The target is a ubiquitin-like Rad60 SUMO-like protein from Medicago truncatula, and the binder is a helical minibinder of 91 residues.

Target sequence: MASNGKRKASERDEISSDDSVRINFSIRAQDGSRVFFKVNPDRYLKIPFKKYCQKSNLEYETVTFLLEGKRINGNRQTPRTLKLKNGAEIDVMKQQTGGGDEAL

Starting binder: SNRRERIRRLIRELRSFVRKYEPFSEDEAYSINAKLYFAERGRMSAKELDDFYEEFVEFLRELQRKKGISDREARRYLRLFERIAREIKAQ

Backbone model:
Amino acid sequence: MASNGKRKASERDEISSDDSVRINFSIRAQDGSRVFFKVNPDRYLKIPFKKYCQKSNLEYETVTFLLEGKRINGNRQTPRTLKLKNGAEIDVMKQQTGGGDEAL
Amino acid sequence: SNRRERIRRLIRELRSFVRKYEPFSEDEAYSINAKLYFAERGRMSAKELDDFYEEFVEFLRELQRKKGISDREARRYLRLFERIAREIKAQ
Repeated sequence: MASNGKRKASERDEISSDDSVRINFSIRAQDGSRVFFKVNPDRYLKIPFKKYCQKSNLEYETVTFLLEGKRINGNRQTPRTLKLKNGAEIDVMKQQTGGGDEAL
Repeated sequence: SNRRERIRRLIRELRSFVRKYEPFSEDEAYSINAKLYFAERGRMSAKELDDFYEEFVEFLRELQRKKGISDREARRYLRLFERIAREIKAQ
């Protein structure tokens, strides 16, 4: 029998993310190497992006993540809001001037 | 094809084993299940499969140290992985 009362308050952030519906994607560097992720589609992409950077000895603010050539704002976008398809490949590239948008 | 079906069946068995040994970092890099997703669909190169094999060996060694799985169980799932890799490479 499901425990009902206590779960509901803590679920609002997690329940918006169905655990049975996870999104698989890869992050591909310019040398062709890939790191693979299976993530909650309702979490911000900065989370896996920062883990990619940690693994790759990069600073998050020095790289740009692209989906089909378009920059991803990982601080504000989730797989769901991006409509990221299962099996998507995200490219990562070094920024030319660090930190900023590509206005440079 | 019969090969695609064998690959699906074998990967289903391997996923069952992997899931049994939580905690599995479900929204993190290095997810074995994420790699199985791409491998099953023919979207891993031979080099990537070789790297994944080494990662899986380390995963089994960690399970032996921390969860106490037997040598027999570890060898069983290593051989299962090896068969999966052979089937994928034969596509």

The site lies mainly on the target's strands, where F25, F36 and F37 sit alongside polar N24 and charged R34, K38 and E89. Loop residues R22, N86 and G87 and the helix residue K51 also belong to it. All structures and outcomes here are computed predictions, with no experiment to confirm them. Each candidate makes one mutation in the parent sequence, the best design up to that point.

## Candidate 1: position 43

How would R to H at position 43 change the interaction with the target? It is predicted to weaken it. In a binder loop, R43 forms a salt bridge with target E89 and a hydrogen bond to the backbone of target G87. The shorter H loses both, keeping only the backbone hydrogen bond to target R34. The pose shifts, and a new contact between binder F38 and target S26 evidently does not compensate.

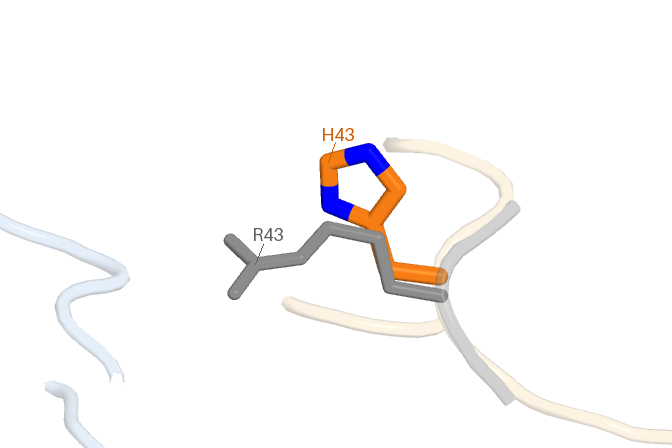
R to H at position 43, with the old binder laid onto the new pose: the old side chain is gray, the new one orange, and target residues, in close-ups that include them, blue. Dashes in these pictures mark polar contacts in a single prediction; some don't hold up in repeat predictions, and the text doesn't count them.

## Candidate 2: position 26

Does E to Q at position 26 improve binding, or is it a liability? Neither; the prediction is neutral. E26, in binder helix 2, only grazes target R22 and V39, and Q makes no lasting contact, so this charge seems to contribute little. The parent sequence stays.

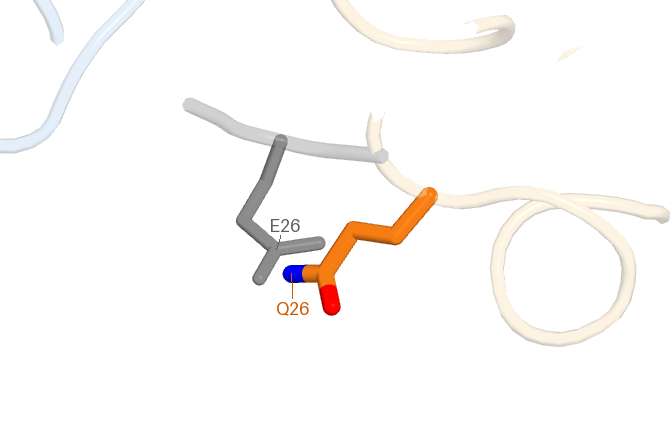
E to Q at position 26, with the old binder laid onto the new pose.

## Candidate 3: position 28

Before E to S at position 28 goes on an order sheet, does it hurt binding? No, it is predicted to help, and this becomes the parent sequence. E28 in helix 2 brushes target F37, K38 and K51, whereas S has no consistent partner. The binder settles into a different pose, which may fit better, but the contacts alone do not explain the gain.

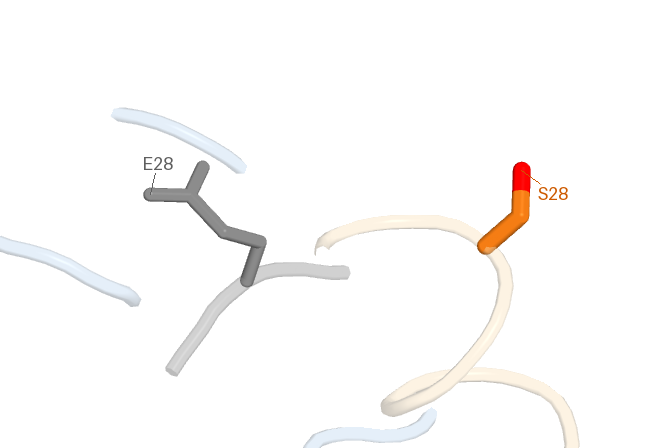
E to S at position 28, with the old binder laid onto the new pose.

## Candidate 4: position 43

True or false: would R to K at position 43 cost the binder some binding? True, predicted binding drops. The loop keeps its positive charge and its backbone hydrogen bond to target R34, yet the links to target E89 and G87 disappear. Charge alone seems insufficient: the guanidinium group of R reaches farther and can donate hydrogen bonds in several directions.

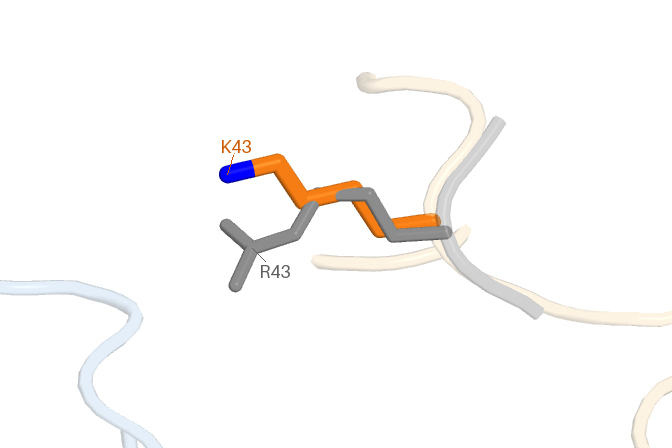
R to K at position 43, with the old binder laid onto the new pose.

## Candidate 5: position 38

Would the binder bind better or worse after F to V at position 38? Far worse, by the prediction. From helix 2, the F38 ring nestles against target N24, F25, F36 and G87. With V, the binder cannot be placed reliably, which suggests that a short, branched side chain fails to cover this patch even though it is hydrophobic.

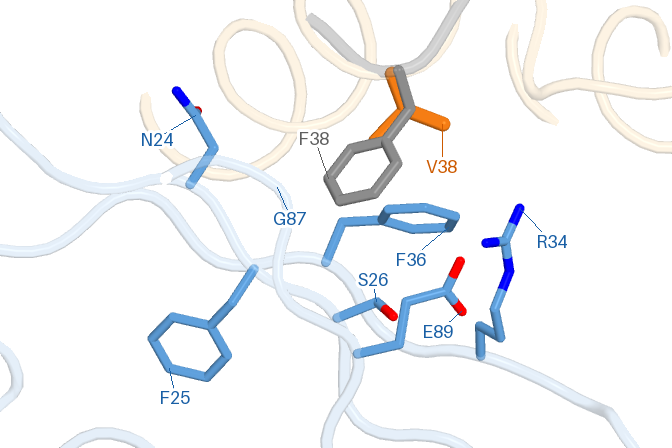
F to V at position 38, laid onto the earlier pose, with target residues including N24, F25, F36 and G87.

## Candidate 6: position 37

Would Y to F at position 37 make binding weaker than the parent sequence's, or stronger? Probably neither; they are modelled as roughly equal. Either ring, projecting from helix 2, rests against target N24, N86 and G87. F lacks the hydroxyl that bonds to the backbone of N86, so that hydrogen bond appears dispensable. The parent sequence keeps Y.

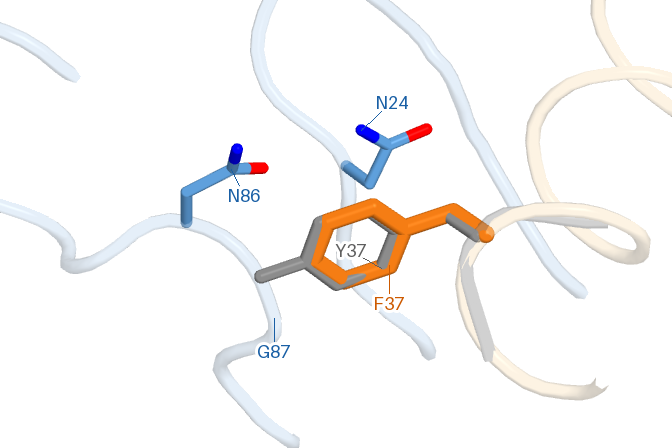
Y to F at position 37, with target N24, N86 and G87.

## Candidate 7: position 34

What would A to G at position 34 do to the interaction? It is expected to weaken it greatly. A34 in helix 2 lies against target F36, F37 and K38, and the G variant has no dependable pose. Removing the methyl group probably leaves a gap, and the flexibility of G may also loosen the helix.

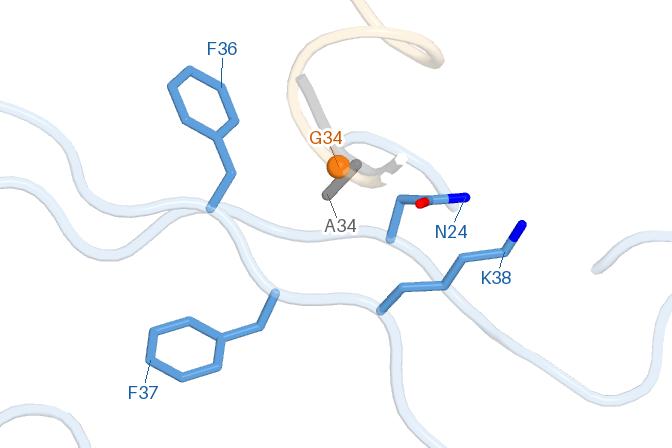
A to G at position 34, with target N24, F36, F37 and K38.

## Candidate 8: position 19

Is R to E at position 19 an asset or a liability? An asset: predicted binding improves, and E19 joins S28 in the parent sequence. R19 in helix 1 has no regular contact with the target, while E lightly touches target K38. Binder F38 also gains contact with target E89. Reversing the charge near K38 plausibly makes the electrostatics more favorable, even without a salt bridge.

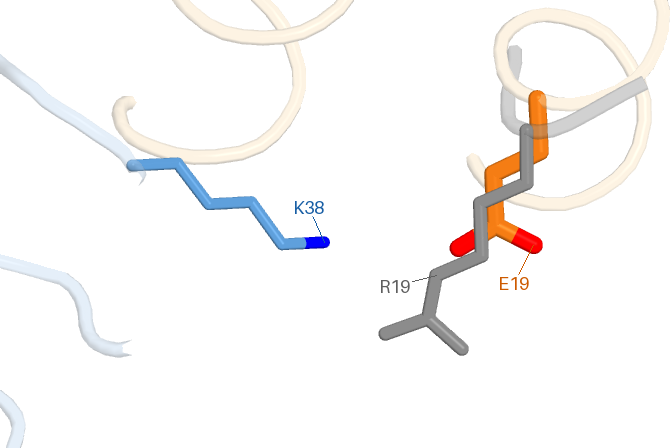
R to E at position 19, with target K38.

## Candidate 9: position 30

Does Y to F at position 30 hurt binding? Yes, computed binding suffers badly. In the starting design, Y30 of helix 2 meets target F36 and K55, but in the parent sequence it lies against target R22 and K38 and hydrogen-bonds to R22. F preserves the packing and loses the bond. The hydroxyl therefore seems important here, although the same mutation is tolerated at position 37.

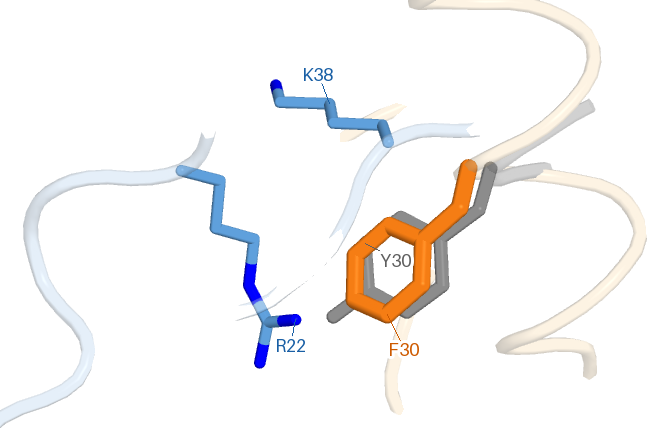
Y to F at position 30, with target R22 and K38.

## Candidate 10: position 38

True or false: does F to K at position 38 sacrifice binding? True, and the predicted loss is large. The ring in helix 2 contacts target N24, F25, F36, G87 and E89, while K leaves the binder's placement uncertain. Despite the nearby negative charge of E89, a flexible, positive chain seems a poor substitute for a broad aromatic face.

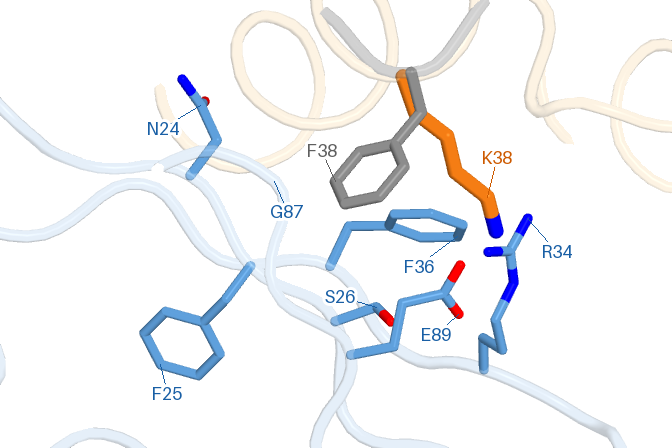
F to K at position 38, laid onto the earlier pose, with target residues including F25, F36 and E89.

## Candidate 11: position 35

Is binding better or worse after K to I at position 35? Worse, as modelled. Both side chains reach from helix 2 to target F36, and the variant even adds a salt bridge between binder E55 and target K55. These contacts do not account for the decline. One possibility is that I, which branches close to the backbone, sits less comfortably in the helix.

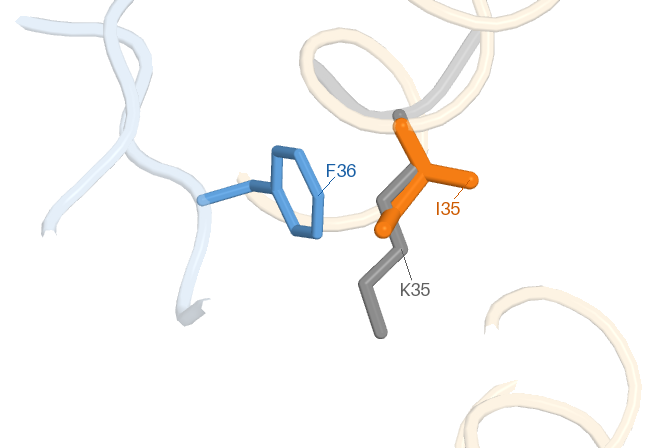
K to I at position 35, with target F36.

## Candidate 12: position 34

Would A to I at position 34 give a weaker or a stronger binder than the parent sequence? Much weaker, the prediction suggests. Where A fits against target F36, F37 and K38, I yields no convincing arrangement. Its bulk probably holds helix 2 away from the target strand. Together with the G result, this points to a space suited to a methyl group.

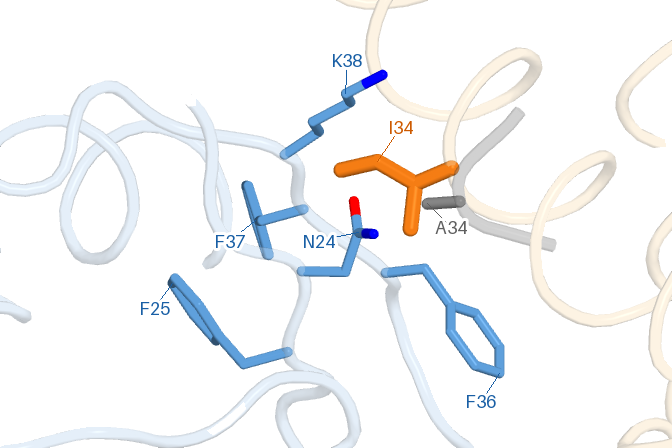
A to I at position 34, with target N24, F25, F36, F37 and K38.

## Candidate 13: position 48

How would E to D at position 48 affect the interaction? It is computed to weaken it sharply. E48 in helix 3 forms a salt bridge with target R34. D retains this and also touches target F36, but target E89 loses both its contact with binder F38 and its salt bridge with binder R43. The shorter acid may reach R34 only at the expense of the neighboring interface.

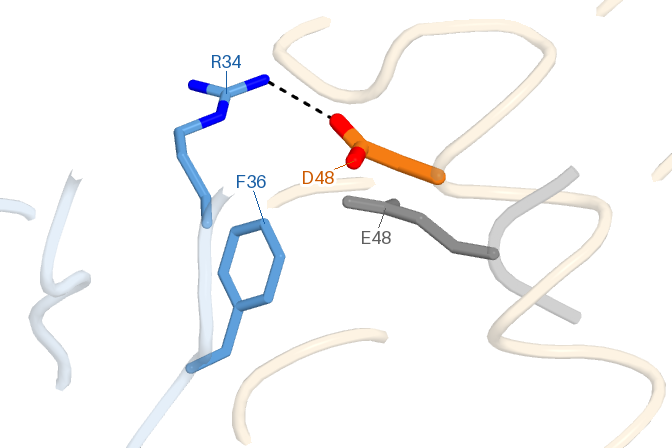
E to D at position 48, with target R34 and F36.

## Candidate 14: position 34

With E19 now in the parent sequence, does A to G at position 34 improve binding, or is it a liability? It is predicted to be a serious liability. As before, trading the methyl group that meets target F36, F37 and K38 for a hydrogen leaves no reliable pose. The gain from helix 1 apparently cannot offset this loss in helix 2.

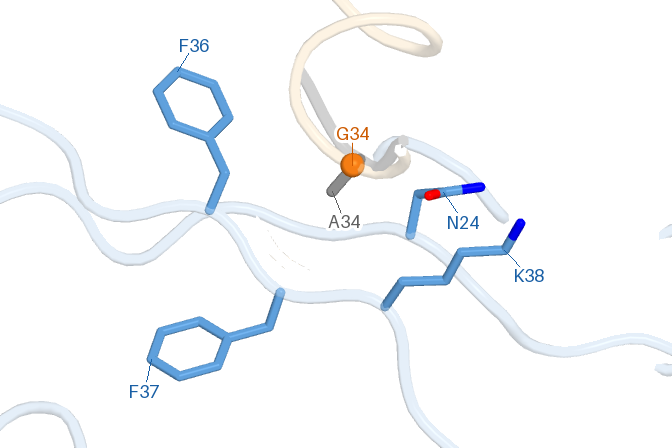
A to G at position 34, laid onto the earlier pose, with target N24, F36, F37 and K38.

## Candidate 15: position 43

Before anyone orders R to S at position 43, would it harm binding? Yes, modelled binding falls steeply. The loop's backbone still bonds to target R34, but the side-chain links to target G87 and E89 vanish, and binder F38 loses touch with E89 too. H, K and S all keep the backbone bond and all fare worse, implying that the advantage lies in the R side chain.

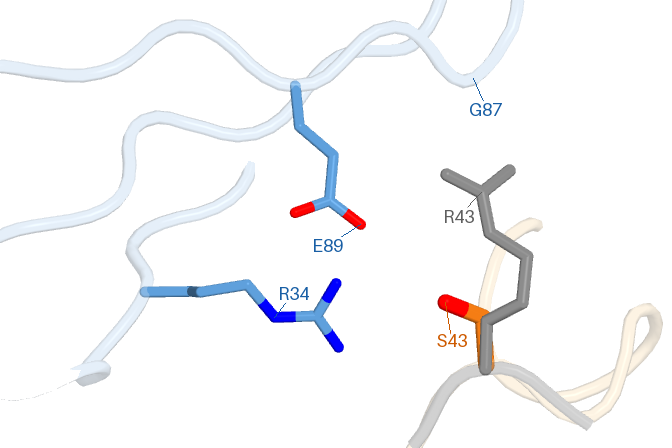
R to S at position 43, with target R34, G87 and E89.

## Candidate 16: position 37

True or false: would Y to S at position 37 give up some binding? True, a great deal of it in the prediction. S offers a hydroxyl but no ring to lay against target N24, N86 and G87, and no trustworthy pose emerges. Since F is tolerated here, the ring is probably what this helix 2 position needs.

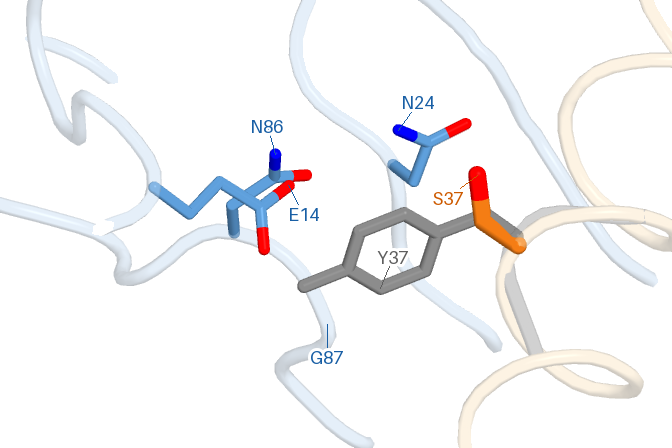
Y to S at position 37, laid onto the earlier pose, with target E14, N24, N86 and G87.

## Candidate 17: position 48

Would the binder hold on better or worse after E to Q at position 48? It is expected to do far worse. Q is about as long as E but lacks the charge for a salt bridge from helix 3 to target R34, and the pose becomes uncertain. Alongside the D result, this suggests that both charge and length matter.

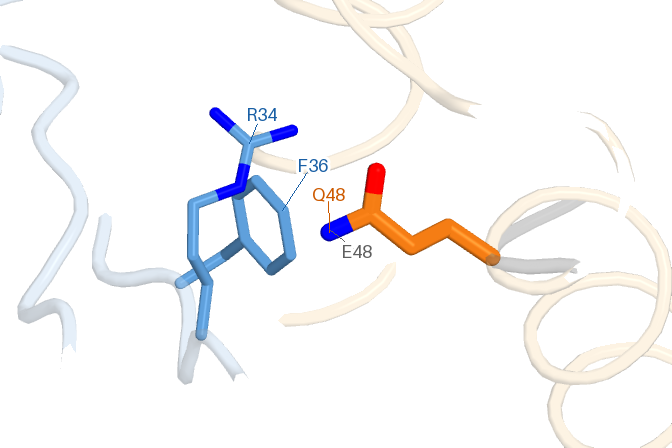
E to Q at position 48, laid onto the earlier pose, with target R34 and F36.

## Candidate 18: position 33

Would the variant with N to E at position 33 bind more weakly than the parent sequence, or more strongly? More strongly, according to the prediction, and the mutation is kept. N33 in helix 2 only skims target N24 and K38. E lies along K38 and forms a salt bridge with it, so extra reach and a complementary charge are the likely reasons for the gain.

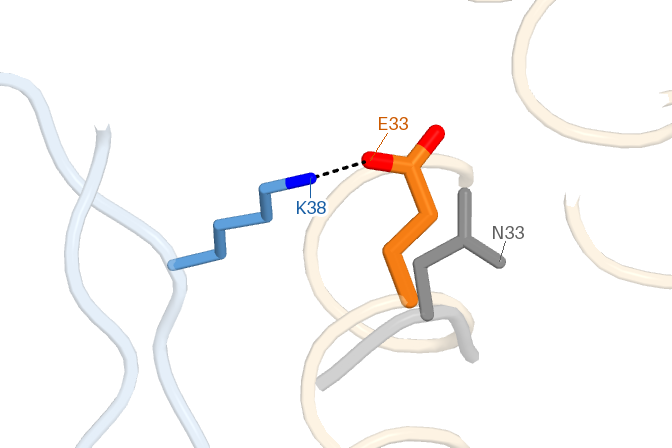
N to E at position 33, with target K38.

## The resulting design and what the target wants

Candidate 18 is the best overall, with a confidently modelled interface and far better predicted binding than the start. It carries R to E at position 19, E to S at position 28 and N to E at position 33.

Final binder: SNRRERIRRLIRELRSFVEKYEPFSEDSAYSIEAKLYFAERGRMSAKELDDFYEEFVEFLRELQRKKGISDREARRYLRLFERIAREIKAQ

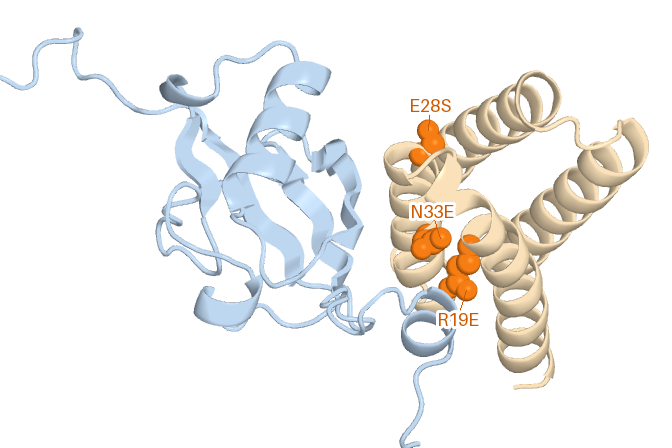
The whole final complex, with the target pale blue, the binder pale orange and the side chains that differ from the start as orange spheres.

The predictions favor a closely fitted helix 2 at the heart of the interface. That means A at binder position 34 against target F36, F37 and K38, and F at 38 against target N24, F25, F36 and G87. Binder position 37 accepts either Y or F, while position 30 prefers Y, which can hydrogen-bond to target R22.

Around this core, they favor complementary charges with the right reach: binder R43 for target E89 and the G87 backbone, binder E48 for target R34, and binder E33 and E19 toward target K38. Binder S28 is preferred over E for reasons that remain unclear. Binder D27 pairs with target K51 and binder M44 rests on target F36, though no candidate tests either.

The predictions argue against shrinking or enlarging binder A34, removing the ring at 37 or 38, dropping the hydroxyl at 30, or placing I at 35. They also warn against assuming that similar residues are interchangeable, since K at 43 and D or Q at 48 all lower expected binding.